The target was a nucleotidyltransferase from Sinirhodobacter.

Target sequence: MGDVPEKPSQALMQGRHVIRQLVAQHRASNPRVFGSVLRREDGEDSDLDILVDPMPQTTLFDLGGLQEALEEALDVRVDVRTPRDLPERVRYRVLSEAVPV

Starting binder: MKKLSKEEKFFALVKISKIIARRLEKNGKKSKEYEEEKKILDEILKLIQDDNISEKEIDEAMKKLYEIGKKVGFPEKYKEYVKIYKKLNQ

Predicted complex (target, then binder):
Amino acid sequence: MGDVPEKPSQALMQGRHVIRQLVAQHRASNPRVFGSVLRREDGEDSDLDILVDPMPQTTLFDLGGLQEALEEALDVRVDVRTPRDLPERVRYRVLSEAVPV
Amino acid sequence: MKKLSKEEKFFALVKISKIIARRLEKNGKKSKEYEEEKKILDEILKLIQDDNISEKEIDEAMKKLYEIGKKVGFPEKYKEYVKIYKKLNQ
């Protein structure tokens, strides 16, 4: 039921509610998008870049599980990052540009 | 043959660690090494979140992820990154 998205920007438009739900379910918060989707430069092979704030107890199990759950729900490649997962060189810019889901 | 920069290795580490962590969570609970492997993943996350991680530490973390993957299986995404990583570091 419903259209399968062909690229990350379509998946974002169709899945904002499920993104928020899955992020909360995996011990994270404040989902934001960054990268090529914001600039409408995404193609069919692009990742949907999702930035989240982790909780103090958040593990790689939580982050890996969230990434897989998002990929399954949205049917696009997803890259889940936290602020500390961003290279220091680009962290400030990415944090300032990212837009809430 | 292009060598990976430290930043490229770091990007690979962040991606591979989540992939292997998910695989361990799904498939690794039967292993007697499971608790040690979880601890290794927790340590890798701390290294990733340390702004002072060295290239040597990235390389060492990647080797640990490979050893875990041998026990729990390598998904296709991991294989894609491993091909690039091994080729450039041999």

All structures and binding effects described here came from computation, and none was measured.

## Variant 1: position 45

The first replacement, p.Leu45Phe, changed a leucine in binder helix 2 that rested against target Thr59 and Leu60. Predicted binding was about level with the parent, the best design so far, which was retained. Phenylalanine kept both contacts and reached target Leu63, while binder Tyr34 lost target Phe61. The site apparently had room for a ring but did not reward it.

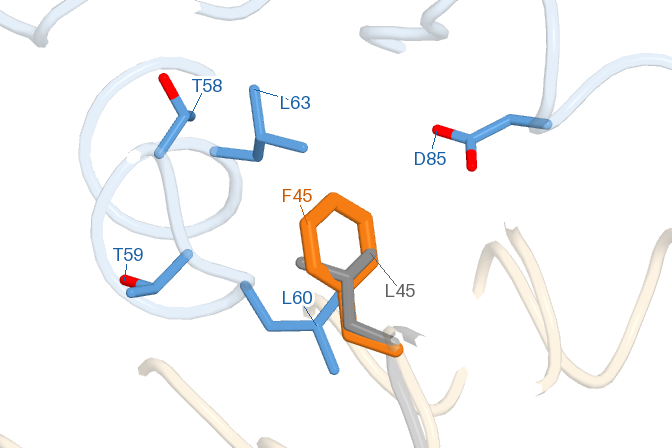
The replacement p.Leu45Phe near target Thr59, Leu60 and Leu63, with the old side chain gray, the new one orange and target residues blue. Each close-up shows one of several predicted models, with close polar atoms joined by dashes; the text follows the consensus of the predictions, so the two can differ.

## Variant 2: positions 7 and 24

Next came p.Glu7Ile + p.Leu24Ile, both in helix 1. Glu7 had touched target Pro87 and formed a salt bridge with Arg89, and Leu24 had met target Phe61. Predicted affinity worsened. Ile24 still met Phe61, but Ile7 only grazed the target. Losing the charge pair was a plausible cause, though neither replacement was tested alone.

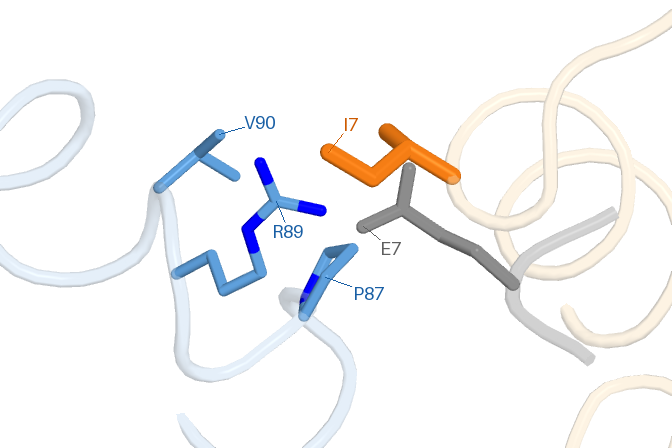
The replacement p.Glu7Ile near target Pro87, Arg89 and Val90.

## Variant 3: position 21

The replacement p.Ala21Met enlarged a helix 1 residue lying against target Leu60 and Phe61. Computed affinity declined steeply, and no reliable binding arrangement emerged. Alanine's methyl group probably filled a space too tight for methionine.

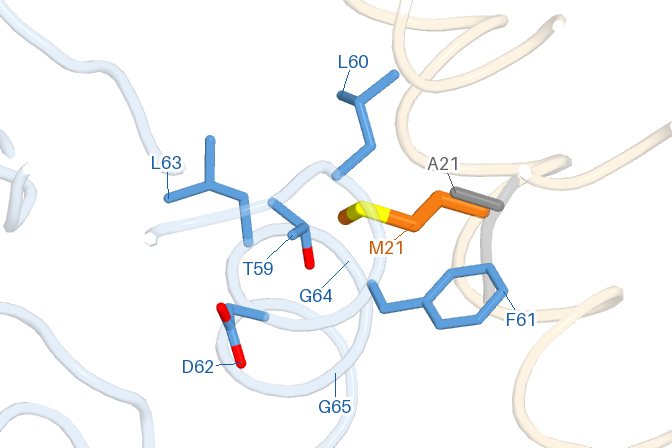
The replacement p.Ala21Met, overlaid on the parent's pose, near target Leu60, Phe61 and Gly64.

## Variant 4: position 25

In p.Glu25Met, a helix 1 glutamate leaning on target Phe61 lost its charge. The change seemed to hurt predicted binding badly. The binder could not be placed with confidence, although methionine ordinarily suits an aromatic neighbor. This position may have needed a polar tip facing water.

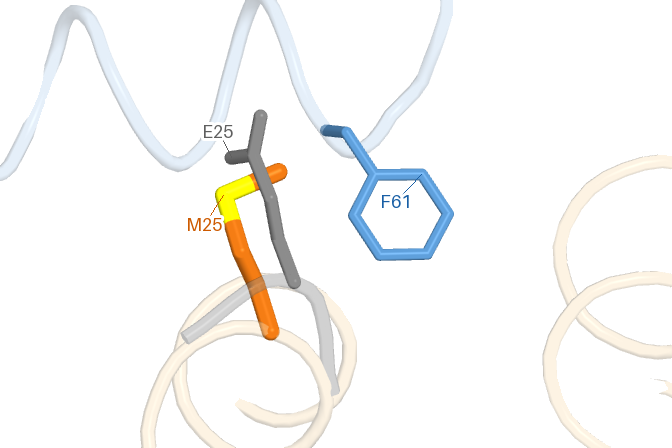
The replacement p.Glu25Met near target Phe61.

## Variant 5: position 24

The replacement p.Leu24Met altered the neighboring contact with target Phe61. With it in the sequence, expected affinity was much lower. Met24 hardly reached the ring, and binder Lys77 lost its salt bridge to target Glu71. Leucine's particular shape probably mattered more than hydrophobicity alone.

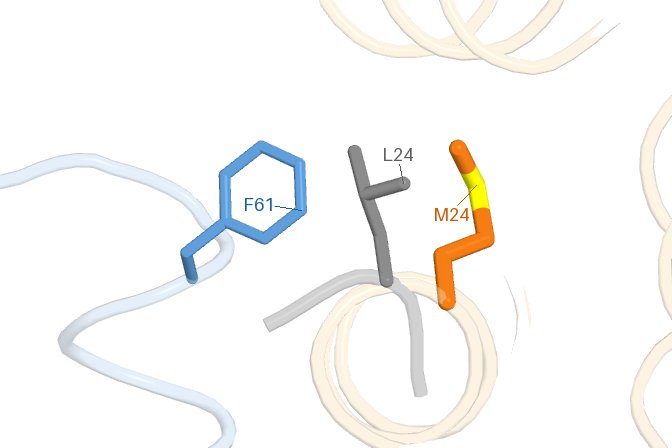
The replacement p.Leu24Met near target Phe61.

## Variant 6: positions 21 and 51

This variant carried p.Ala21Asn + p.Asp51Glu. Ala21 had contacted target Leu60 and Phe61, while Asp51, in a loop, had paired with target Arg84 and Arg91. Against the parent, it lost heavily on predicted affinity. The binder shifted, Asn21 kept only Phe61, and Glu51 found no lasting partner. Either a larger polar group in a hydrophobic spot or a misplaced carboxylate could have been responsible.

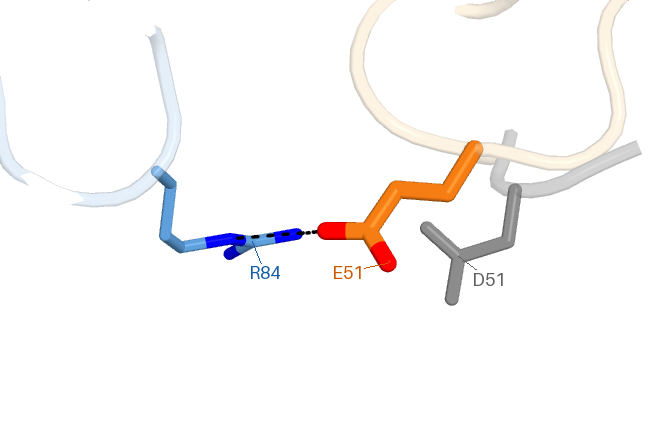
The replacement p.Asp51Glu near target Arg84, with the parent overlaid on the variant's pose.

## Variant 7: position 45

With p.Leu45Met, the leucine against target Thr59 and Leu60 became an unbranched chain. Modelled binding went down. Met45 kept only Leu60, and binder Lys18 lost a hydrogen bond to target Gln67. Since leucine and phenylalanine both reached Thr59, a broader side chain seemed to fit better.

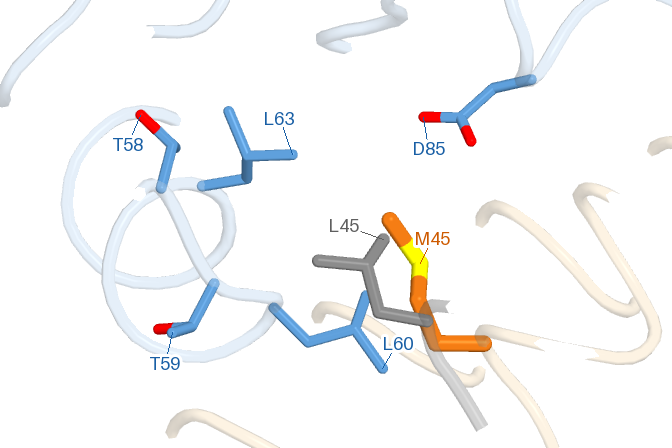
The replacement p.Leu45Met near target Thr59, Leu60 and Leu63.

## Variant 8: position 38

The replacement p.Lys38Ile removed a helix 2 lysine that lay against target Phe61. Predicted affinity worsened. Ile38 made only marginal contact, and binder Tyr34 also lost the ring. Lysine's long hydrocarbon stem probably spanned a gap that isoleucine could not.

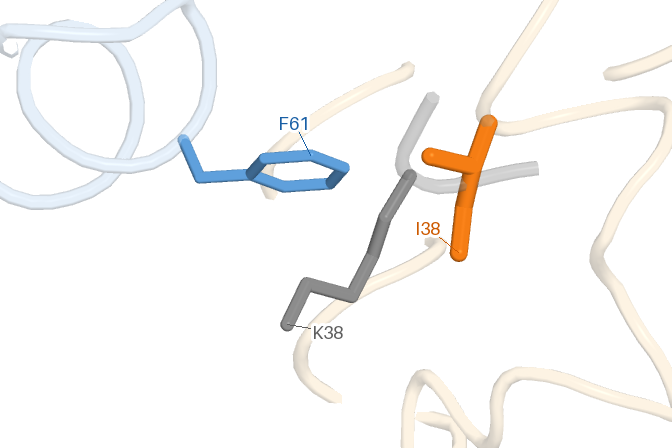
The replacement p.Lys38Ile near target Phe61.

## Variant 9: position 7

In p.Glu7Lys, the residue touching target Pro87 and paired with Arg89 had its charge reversed. Computed affinity declined sharply, leaving no trustworthy model of the complex. Repulsion from Arg89 was the likely reason, consistent with the milder loss in the variant containing neutral Ile7.

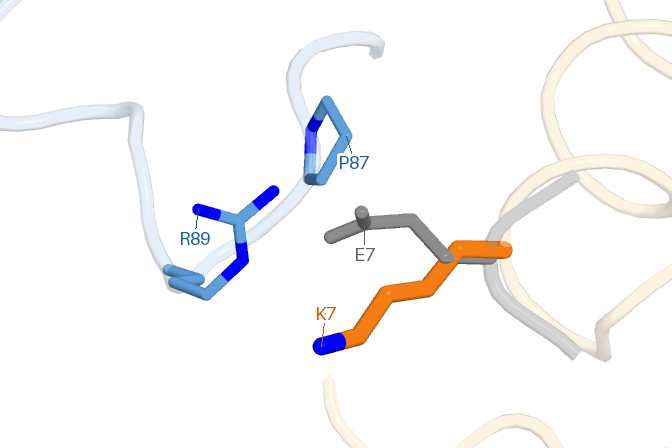
The replacement p.Glu7Lys, overlaid on the parent's pose, near target Pro87 and Arg89.

## Variant 10: position 10

The replacement p.Phe10His changed a helix 1 ring resting on target Asp85 and Pro87. It seemed to help predicted binding, and this variant became the parent. His10 only brushed those residues, so the contacts did not explain the gain. A smaller, more polar ring may have been easier to accommodate beside the aspartate.

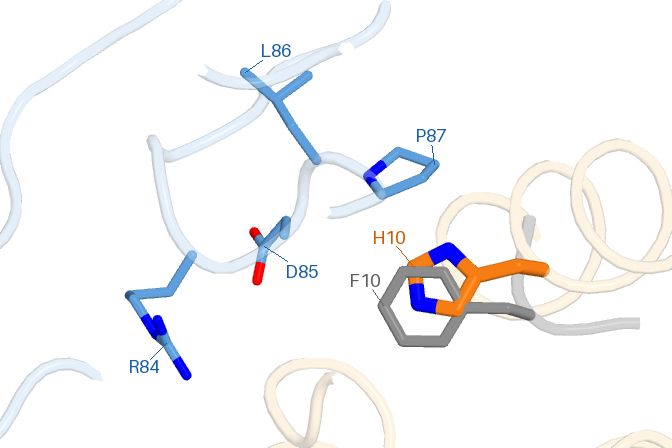
The replacement p.Phe10His near target Asp85 and Pro87.

## Variant 11: position 26

The replacement p.Lys26Arg exchanged the helix 1 partner of target Glu68 for another positive residue. Once it was in place, expected affinity was lower. Arg26 kept the salt bridge, leaving the loss without an evident cause.

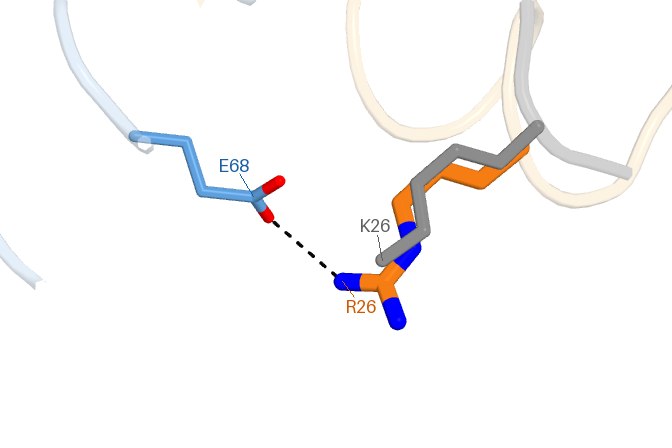
The replacement p.Lys26Arg near target Glu68.

## Variant 12: positions 11, 22, 25 and 49

This variant combined p.Phe11Glu + p.Arg22Ala + p.Glu25Lys + p.Gln49Trp. Phe11 had rested on target Arg81, Arg22 had touched target Gly64 and paired with Glu68, and Glu25 had met target Phe61. Gln49, in helix 2, had hydrogen-bonded to target Arg84 and Asp85. The combination won on predicted affinity and became the parent.

Glu11 formed a salt bridge with Arg81 and touched target Pro87. Ala22 stayed against Gly64 and Glu68 without the charge pair, and Lys25 kept Phe61 while offering a polar tip. Trp49 spread across target Pro54, Thr82, Arg84 and Asp85, hydrogen-bonding to Thr82. The new charge pair and broader packing were both plausible contributors, but neither was isolated.

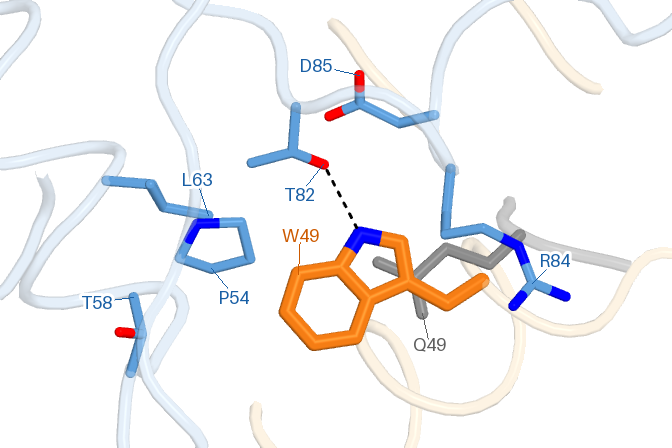
The replacement p.Gln49Trp near target Pro54, Thr82, Arg84 and Asp85.

## Variant 13: positions 11 and 18

Next was p.Glu11Asn + p.Lys18Arg. Glu11 had paired with target Arg81, while Lys18, in helix 1, had lain along target Leu63, Gly64 and Gln67 and hydrogen-bonded to the Val80 backbone. Predicted binding stayed roughly flat, and the parent was kept. Asn11 held Arg81 through a hydrogen bond, while Arg18 kept the backbone bond and paired with target Asp85. Gains and losses may have cancelled.

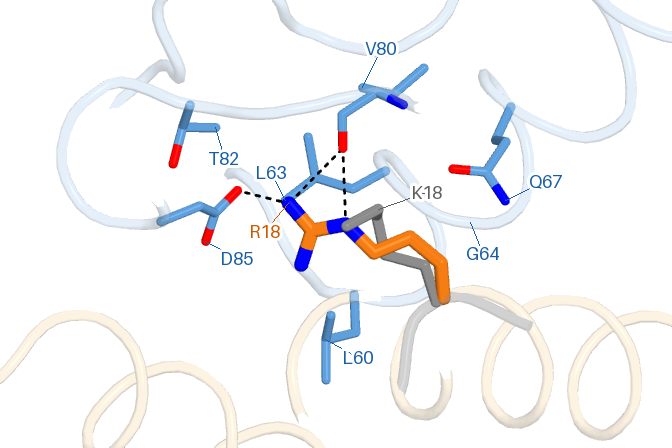
The replacement p.Lys18Arg near target Leu63, Gln67, Val80 and Asp85.

## Variant 14: positions 49 and 75

In p.Trp49Asp + p.Pro75Phe, the tryptophan covering target Pro54, Thr82, Arg84 and Asp85 was replaced along with a loop proline that had no steady target contact. Predicted affinity improved, making this the parent. Asp49 kept only Arg84, including the backbone hydrogen bond, and Phe75 remained off the interface. Binder Lys18 gained a salt bridge to target Asp79. Tryptophan's broad contact was thus dispensable here. An acid may have suited the nearby arginine, or Phe75 may have acted through the binder's fold.

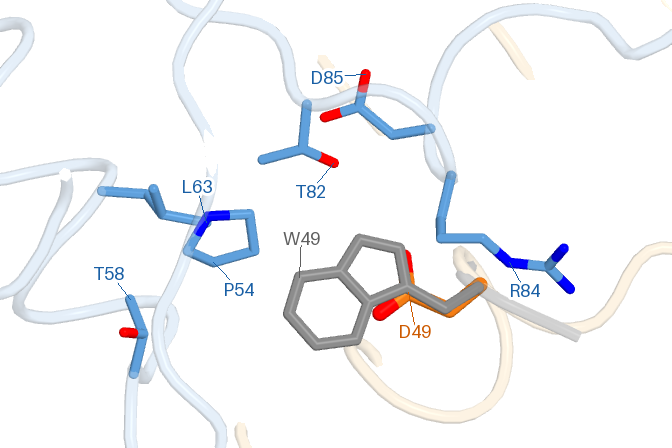
The replacement p.Trp49Asp near target Pro54, Thr82, Arg84 and Asp85.

## Variant 15: positions 14, 18, 21 and 41

This variant carried p.Val14Ser + p.Lys18Arg + p.Ala21Ser + p.Leu41Tyr. Val14 had touched target Arg81 and Asp85, Lys18 had bonded to target Asp79 and Val80, and Ala21 and Leu41 had covered target Leu60 and Phe61. Computed affinity declined drastically, with no dependable placement of the binder. Because Arg18 had been tolerated in another combination, suspicion fell on the hydroxyl groups introduced at nonpolar positions.

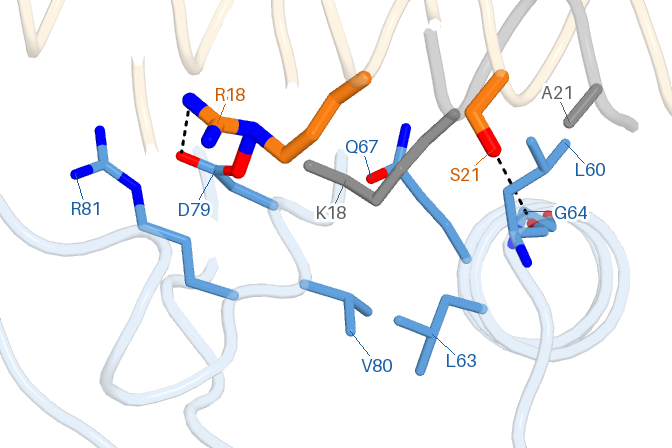
The replacements p.Lys18Arg and p.Ala21Ser near target Leu60, Asp79, Val80 and Arg81.

## Variant 16: positions 17, 38, 41 and 49

Here the replacements were p.Ser17Gly + p.Lys38Glu + p.Leu41Glu + p.Asp49Phe. Ser17 had met target Leu60, Lys38 target Phe61, Leu41 both, and Asp49 target Arg84. The changes seemed to hurt predicted binding severely, and no credible complex resulted. Acids on the hydrophobic patch and a helix-weakening glycine were likely culprits, though their effects could not be separated.

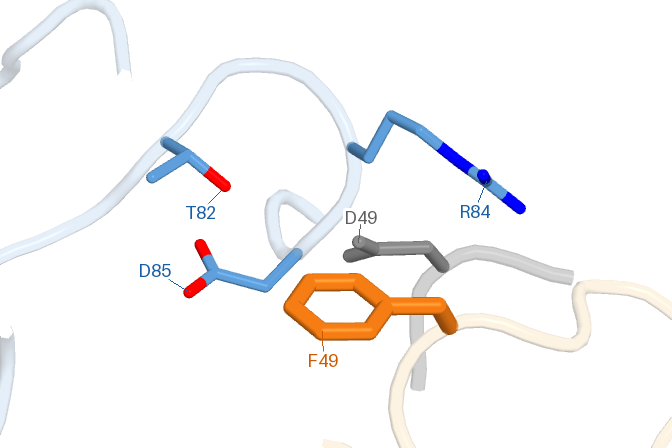
The replacement p.Asp49Phe near target Thr82, Arg84 and Asp85.

## Variant 17: position 34

The replacement p.Tyr34Trp enlarged a helix 2 ring touching target Phe61. With it in the sequence, expected affinity was essentially unchanged, and the parent stood. Trp34 kept the contact, but binder Leu41 lost Phe61 and binder Asp51 lost its salt bridge to target Arg84, perhaps offsetting any benefit.

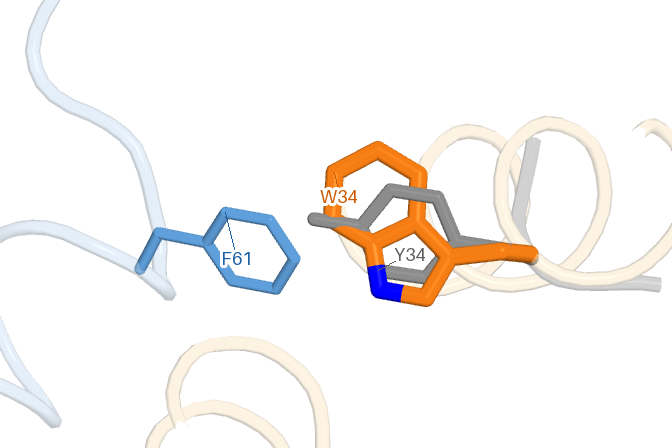
The replacement p.Tyr34Trp near target Phe61.

## The resulting design and the target's preferences

Variant 14 was the best overall, with a confidently modelled interface and far better predicted binding than the start. It carried p.Phe10His + p.Phe11Glu + p.Arg22Ala + p.Glu25Lys + p.Gln49Asp + p.Pro75Phe.

Final binder: MKKLSKEEKHEALVKISKIIAARLKKNGKKSKEYEEEKKILDEILKLIDDDNISEKEIDEAMKKLYEIGKKVGFFEKYKEYVKIYKKLNQ

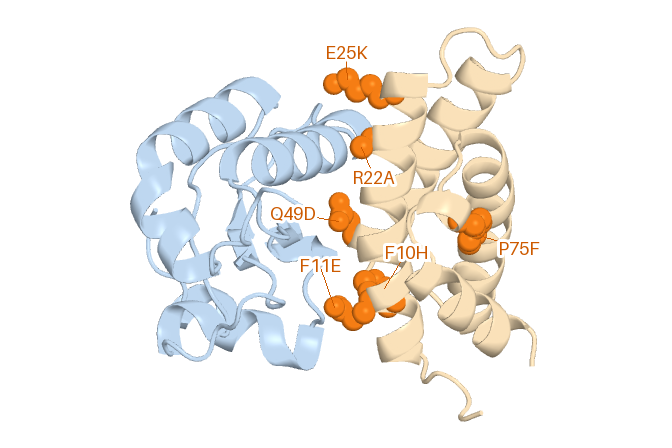
The final complex, with the target pale blue, the binder pale orange and side chains that differ from the start shown as orange spheres.

The predictions favored a close fit around target Leu60 and Phe61. On the binder, that meant alanine at 21, leucine at 24 and 41, leucine or phenylalanine at 45, an aromatic ring at 34, and long, polar-tipped side chains at 25 and 38.

Around this patch, they favored complementary charges. Binder Glu7, Glu11, Asp49 and Asp51 faced target Arg89, Arg81, Arg84 and Arg91, while binder Lys15, Lys18 and Lys26 paired with target Asp47, Asp79 and Glu68. Histidine was preferred to phenylalanine at binder position 10.

The binder changes to avoid, by these predictions, were bulk at 21, methionine at 24, 25 or 45, isoleucine at 38, arginine at 26 and a positive charge at 7. Combinations that made the nonpolar contacts at 14, 21 or 41 polar also fared badly.